# Antibody Fv designs against an RNA-binding S4 domain-containing protein

The target is an RNA-binding S4 domain-containing protein from the Terrabacteria group.

Target sequence: METKPYITLQQALKKYNLVSTGGEAKFVIQNGEVKVDGILETRRGRKLYGGETITYAAQKVVVKDVD

Starting Fv, numbered sequentially along each chain: VH: QITLKESGPTLVKPTQTLTLTCTFSGFSLSEELVDASWIRQPPGKALEWLASISEDDLKFNNPSLKSRLTVTKDTSKNQVVLTMTNMDPVDTATYYCAREIDTEEYGSAIDIWGQGTLVTVSS VL: DIQMTQSPSSLSTSVGDRVTITCRASQDNTNPVAWYQQKPGKAPKLLIYATSSLQSGVASRFSGSGSGTDFTFTISSLQPEDVATYFCQQTSPGIVTFGQGTKLEIK

Here is the predicted structure of the unmutated complex.
Amino acid sequence: METKPYITLQQALKKYNLVSTGGEAKFVIQNGEVKVDGILETRRGRKLYGGETITYAAQKVVVKDVD
Amino acid sequence: QITLKESGPTLVKPTQTLTLTCTFSGFSLSEELVDASWIRQPPGKALEWLASISEDDLKFNNPSLKSRLTVTKDTSKNQVVLTMTNMDPVDTATYYCAREIDTEEYGSAIDIWGQGTLVTVSS
Amino acid sequence: DIQMTQSPSSLSTSVGDRVTITCRASQDNTNPVAWYQQKPGKAPKLLIYATSSLQSGVASRFSGSGSGTDFTFTISSLQPEDVATYFCQQTSPGIVTFGQGTKLEIK
């Protein structure tokens, strides 16, 4: 049984002030506006472990401080 | 285990307001990635989504039902409430409470349904 | 606004037959499809999530596939207990949409 610290894509968008609420995160992620490491991601529960690049609204943010 | 239970009136007169409560057990409505949803089904007909509410109280309503719907959440009671105004006999249906999840494995899906409650709208 | 068009609307076939139900989304929004089984008088039950993944406890004769706008649900060998109505479902941004349902009966 293995557990690693992670943050979800929804949490990351809120953490980096790319959205204001979980509902806004749900909308933009499901609408295909967010990429993780250059790949479209439509699951707001996508797990991020650190080092991933989120692209949204012409911004790029590297996920850090997850551990 | 997680269970959802609908409660409220089973008979409503035309023009009255319907209020239904869904009580969640075994799961907190404040957890992320979960929406509480209301879905109805007229006898012998298709499922129709009515409304959802997120953990952050963002609400989504079926646009075809105009402004007849209000959904609210009471996290301290672990309950979600649906209010539907100006009821009509065509609104006779079984009303379901449901849990919609959006996880890495499942994506968006409804993984748990309540047993449903039949609401009859009749004079 | 996404519409899910499910076909056929009803189907009557024999035990052991392969059953195929299709669902077409009115537009490609890249979201996966889920499939539900509803037996008379009961709430729907999730069978397939993420287009092709089998829910725990669901028999292996059930499967799903598809992409874009066209999705398929299959029962490889129909059993008597599979008599039910089947629904597809897709979420578009902030909206949950179900297909009209397929009523499956055994001859």

All structures and effects on binding described here are computed, and none has been checked by experiment.

## CDR-H2 and CDR-H3

Design 1 makes VH Glu55→Asn/Glu100→Tyr in the starting Fv, which serves as the template. Glu55 hydrogen-bonds to target Gln10 and forms a salt bridge with target Arg44, while Glu100 pairs with target Lys26. The design ranks worse. Its pose is too uncertain to assign new contacts. Losing two acids opposite basic residues is a likely cause, though their effects cannot be separated.

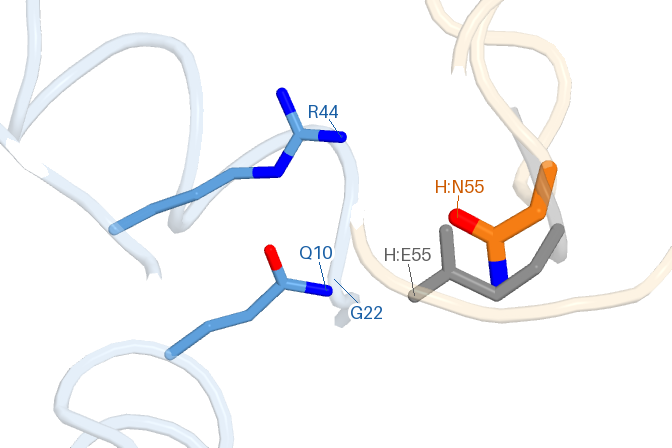
VH Glu55→Asn, with the old side chain in gray, the new one in orange, and target Gln10, Gly22 and Arg44 in blue. Each close-up shows one of several predicted models, with close polar atoms joined by dashes; a bond that most other predictions lack is treated as absent in the text.

Design 2 carries VH Asp56→Ser/Phe60→Asp. In the template, Asp56 hydrogen-bonds to the backbone of target Gly22, and Phe60 lies against target Lys26. This pair ranks far worse and yields no reliable pose. Serine may fall short of the backbone, and an acid near the lysine apparently cannot make up for what the pair removes.

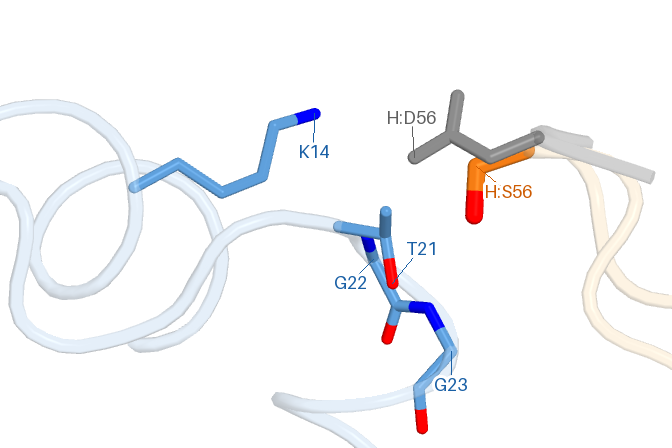
VH Asp56→Ser, overlaid on the template's pose beside target Lys14, Thr21, Gly22 and Gly23.

Design 3 is VH Thr103→Asp, at a residue that only grazes target Arg43 and Gly45. It ranks worse, with no dependable placement on the target. Such faint contacts do not explain the loss, but an extra acid is evidently not favored everywhere on this basic surface.

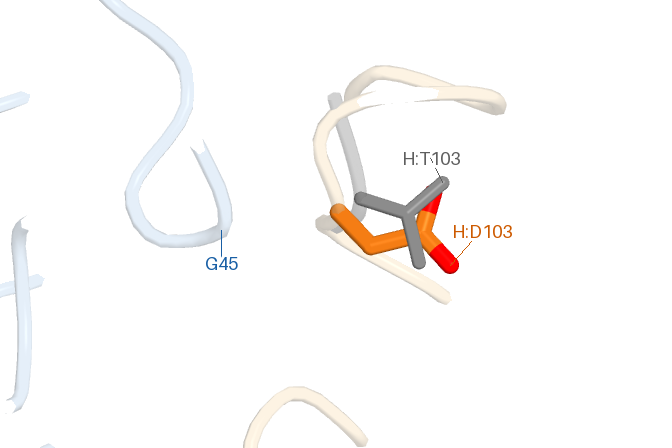
VH Thr103→Asp next to target Gly45.

In design 4, VH Asp56→Gly changes only the residue bonded to the target's Gly22 backbone. The result ranks worse, and the binding geometry is unresolved. Glycine has no side chain to make that hydrogen bond and may also loosen the loop.

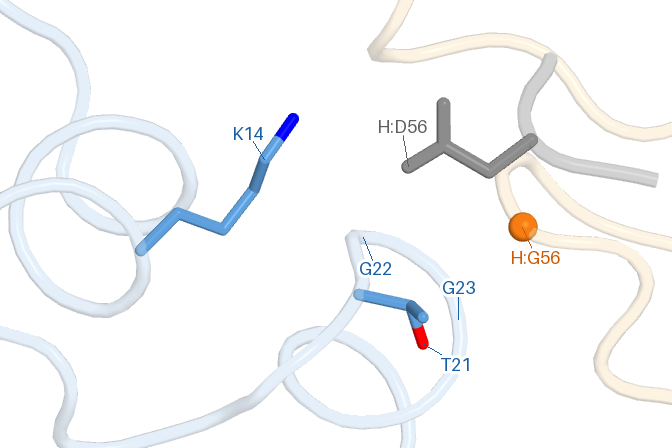
VH Asp56→Gly with target Lys14, Thr21, Gly22 and Gly23.

## CDR-L1 and the VH loops

Design 5 combines VH Leu33→Ser/VL Thr30→Tyr. The leucine rests against target Gln10, Arg44 and Gly45, and the threonine against target Leu40. The combination ranks far worse. No trustworthy pose emerges; serine may leave a gap, tyrosine may crowd its site, or both.

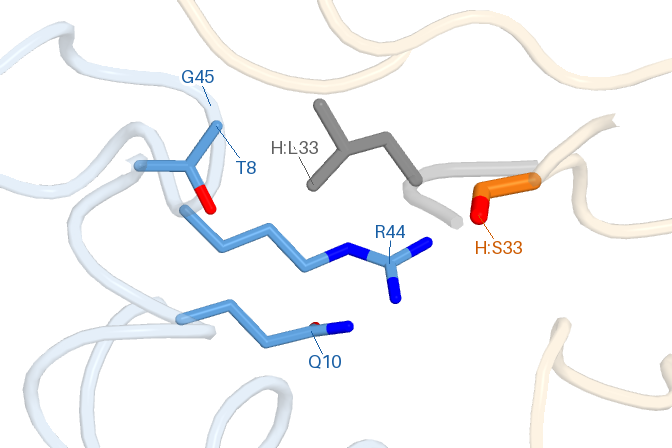
VH Leu33→Ser, superimposed on the template's pose near target Thr8, Gln10, Arg44 and Gly45.

Design 6 returns to the partner of target Gly22 with VH Asp56→His. Histidine ranks far worse than the template, and its contacts cannot be assigned. The penalty exceeds that for glycine, suggesting that a bulky ring so near the target backbone adds a cost beyond losing the carboxylate.

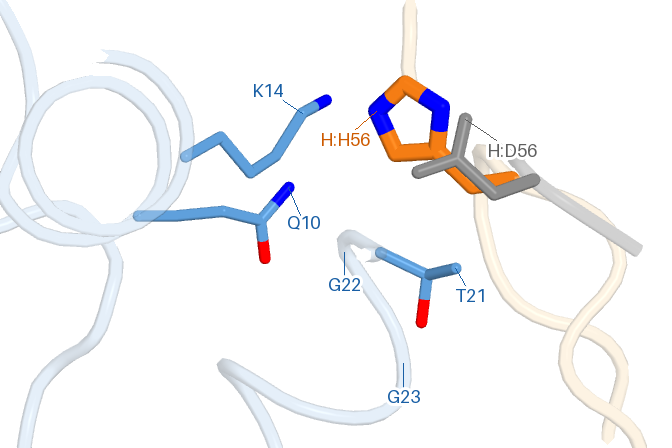
VH Asp56→His, overlaid on the template's pose with target Gln10, Lys14, Thr21, Gly22 and Gly23.

Design 7 introduces VH Thr103→His/VL Asn31→Tyr. The threonine brushes target Arg43 and Gly45, while the asparagine hydrogen-bonds to the backbone of target Gln30. It ranks far worse, leaving the complex poorly defined. Loss of that hydrogen bond is plausible, but VH position 103 also resists aspartate, so either mutation could contribute.

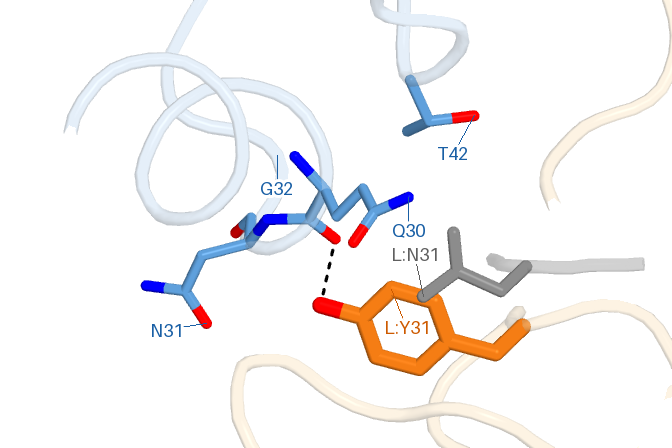
VL Asn31→Tyr among target Gln30, Asn31, Gly32 and Thr42.

Design 8 makes VH Glu32→Tyr/Asp56→Asn. Glu32 touches and hydrogen-bonds to target Gln11 and forms a salt bridge with target Lys14; Asp56 bonds to the target's Gly22 backbone. Together the mutations rank far worse, without a credible pose. Both remove a negative charge, which may matter even where asparagine preserves the shape.

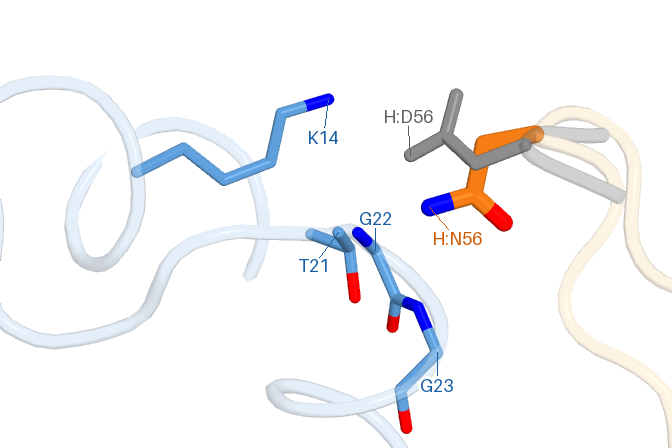
VH Asp56→Asn, placed on the template's pose by target Lys14, Thr21, Gly22 and Gly23.

Design 9, VH Glu32→Ser/Glu100→Tyr, changes the glutamate that meets target Gln11 and Lys14 and the one that meets target Lys26. It ranks far worse. The new contacts are uncertain, but neither replacement can form a salt bridge, so lost charge pairing is the likely cost.

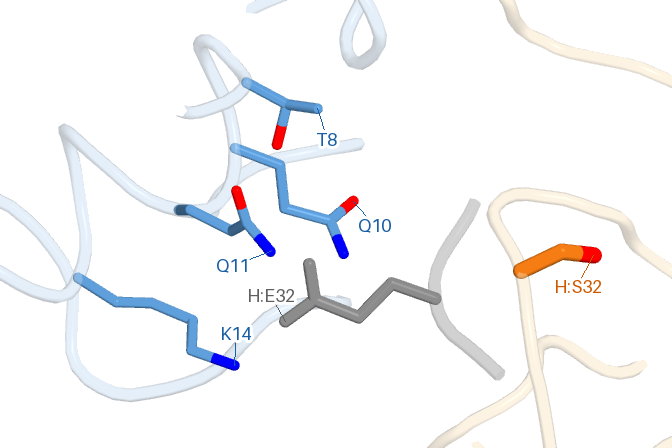
VH Glu32→Ser with target Thr8, Gln10, Gln11 and Lys14.

Design 10 carries VH Phe60→His/Asp102→Leu. Phe60 leans on target Lys26. Asp102 lies against target Arg44 in a salt bridge, hydrogen-bonds to target Gln30, and pairs backbone to backbone with target Gly45. The ranking is far worse, and no pose is well supported. Leucine cannot reproduce the acid's polar side-chain bonds and histidine offers less nonpolar surface, so both may play a part.

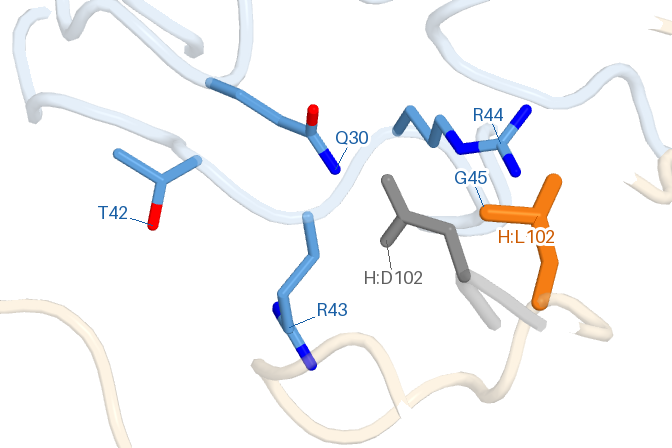
VH Asp102→Leu beside target Gln30, Thr42, Arg43, Arg44 and Gly45.

## Around target Gly23 and Arg44

Design 11 is VH Leu58→Tyr, at a residue resting on target Gly23 near the start of a helix. It ranks far better and becomes the template. Tyrosine covers both Gly23 and Glu24 of the target. Elsewhere, VH Phe60 gains contact with target Phe27 and VL Asn31 with target Thr42, while VH Glu32 loses its packing against target Gln11 and VH Asp102 its hydrogen bond to target Gln30. A flat ring probably suits the helix surface that glycine leaves exposed.

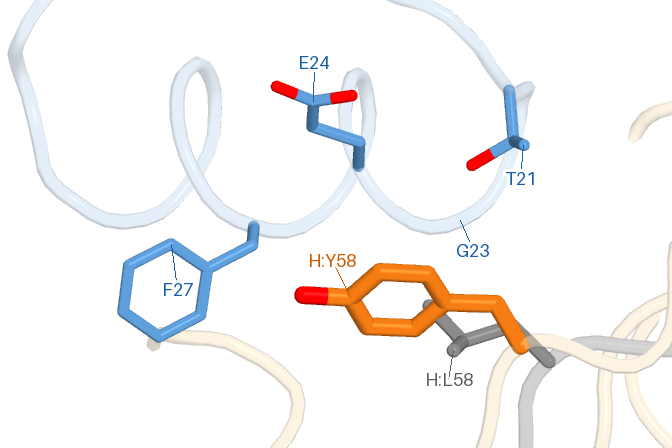
VH Leu58→Tyr with target Thr21, Gly23, Glu24 and Phe27.

Design 12 adds VH Leu33→Phe/VL Pro32→Ala to this template. The leucine contacts target Gln10, Arg44 and Gly45, and the proline just reaches target Thr42. The pair ranks far worse and is dropped. Phenylalanine keeps the leucine's contacts and adds target Thr8 and Gln11, while alanine makes no consistent contact. VH Glu32 regains packing against target Gln11 but loses its salt bridge to target Lys14, and VL Asn31 loses target Gln30 and Thr42. The larger ring or a more flexible VL loop may displace these neighbors, outweighing the added packing.

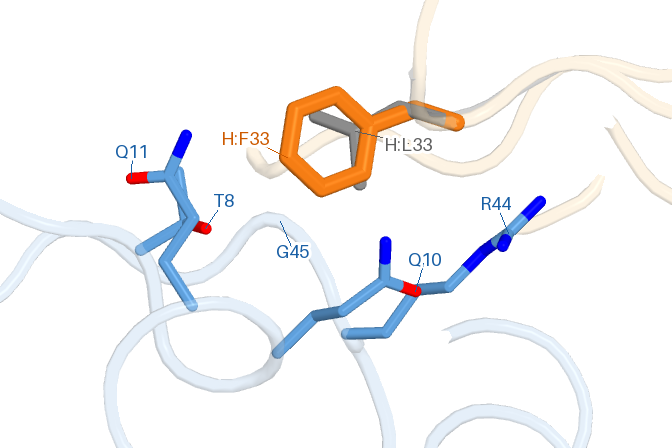
VH Leu33→Phe among target Thr8, Gln10, Gln11, Arg44 and Gly45.

Design 13 makes VH Ser30→Asp/Ser54→Val. Ser30 has no lasting contact with the target, and Ser54 only skims target Gly23. This design ranks better, and both mutations enter the template. Valine now sits against target Gly23, while Asp30 still has no stable partner. Fuller nonpolar coverage of the glycine could explain the gain, although long-range attraction between the aspartate and the basic target may also help.

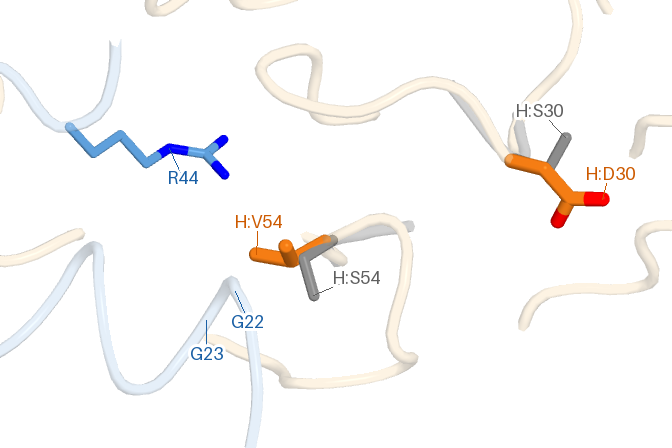
VH Ser30→Asp/Ser54→Val with target Gly22, Gly23 and Arg44.

## Around target Lys26 and Gln30

Design 14 carries VH Glu32→Ser/Asp102→Arg. In the current template, Glu32 engages target Gln11 and Lys14, and Asp102 forms salt bridges with target Lys26 and Arg44 alongside its backbone bond to target Gly45. The design ranks far worse and cannot be placed reliably. Arginine probably repels the nearby basic residues, while serine gives up another charge pair.

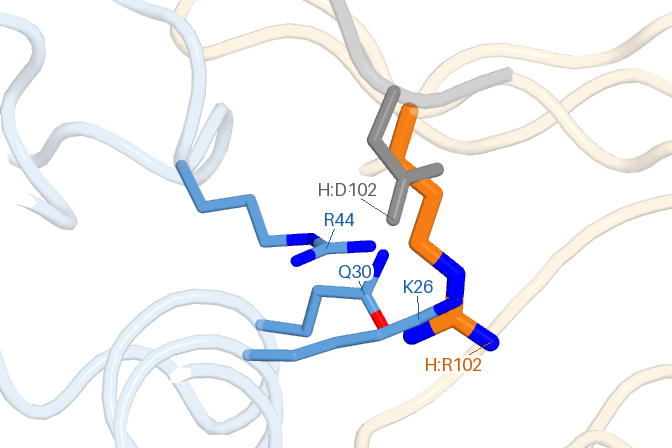
VH Asp102→Arg, overlaid on the template's pose near target Lys26, Gln30 and Arg44.

Design 15 is VL Pro93→Ala, in CDR-L3, where proline lies against target Phe27, Gln30 and Asn31. Alanine ranks better and is kept. It retains packing against target Phe27 and Asn31, and its backbone now hydrogen-bonds to target Gln30. Removing the proline ring frees a backbone NH and relaxes the loop, either of which could allow this bond.

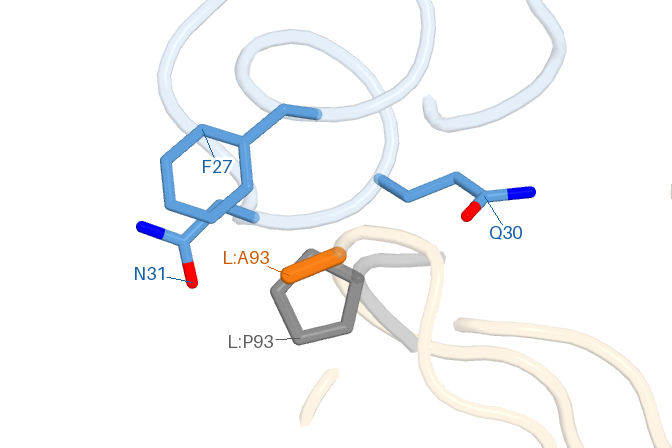
VL Pro93→Ala beside target Phe27, Gln30 and Asn31.

## The whole interface

Design 15 is the best overall and ranks far better than the start, with a confidently predicted interface. It carries VH Ser30→Asp/Ser54→Val/Leu58→Tyr and VL Pro93→Ala.

Final sequence: VH: QITLKESGPTLVKPTQTLTLTCTFSGFSLDEELVDASWIRQPPGKALEWLASIVEDDYKFNNPSLKSRLTVTKDTSKNQVVLTMTNMDPVDTATYYCAREIDTEEYGSAIDIWGQGTLVTVSS VL: DIQMTQSPSSLSTSVGDRVTITCRASQDNTNPVAWYQQKPGKAPKLLIYATSSLQSGVASRFSGSGSGTDFTFTISSLQPEDVATYFCQQTSAGIVTFGQGTKLEIK

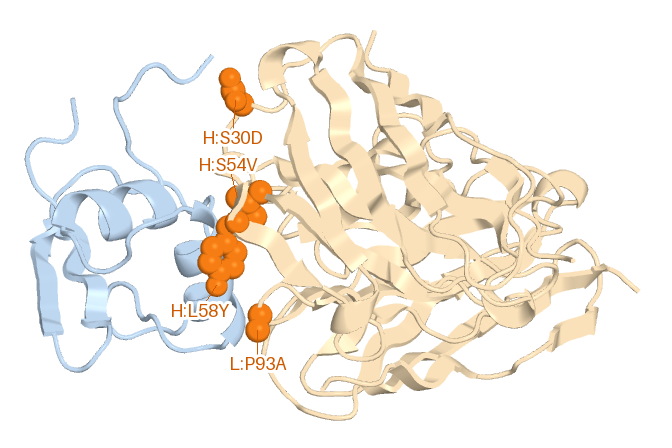
The final complex, with the target in pale blue, the binder in pale orange, and side chains that differ from the start as orange spheres.

The predictions favor acids placed directly opposite the target's basic residues: VH Glu32 for target Lys14, VH Asp35 and Glu100 for target Lys26, and VH Asp35, Glu55 and Asp102 for target Arg44. Support for these comes from modeled contacts and paired mutations. Single mutations support aspartate at VH 56, against the target's Gly22 backbone.

Around target Gly23, Glu24 and Phe27, the models favor nonpolar and aromatic cover from VH Val54, Tyr58 and Phe60, with the clearest evidence for the tyrosine. Target Gln30 is met by hydrogen bonds from VH Ser108, VL Asn31 and the backbone of VL Ala93 and Gly94. VH Leu33, VH Glu104 and VL Thr30 complete the interface along the target loop from Leu40 to Lys47.

The rankings argue against neutralizing or reversing the paired acids, replacing VH Asp56 or Thr103, and adding bulk that costs neighboring salt bridges and hydrogen bonds.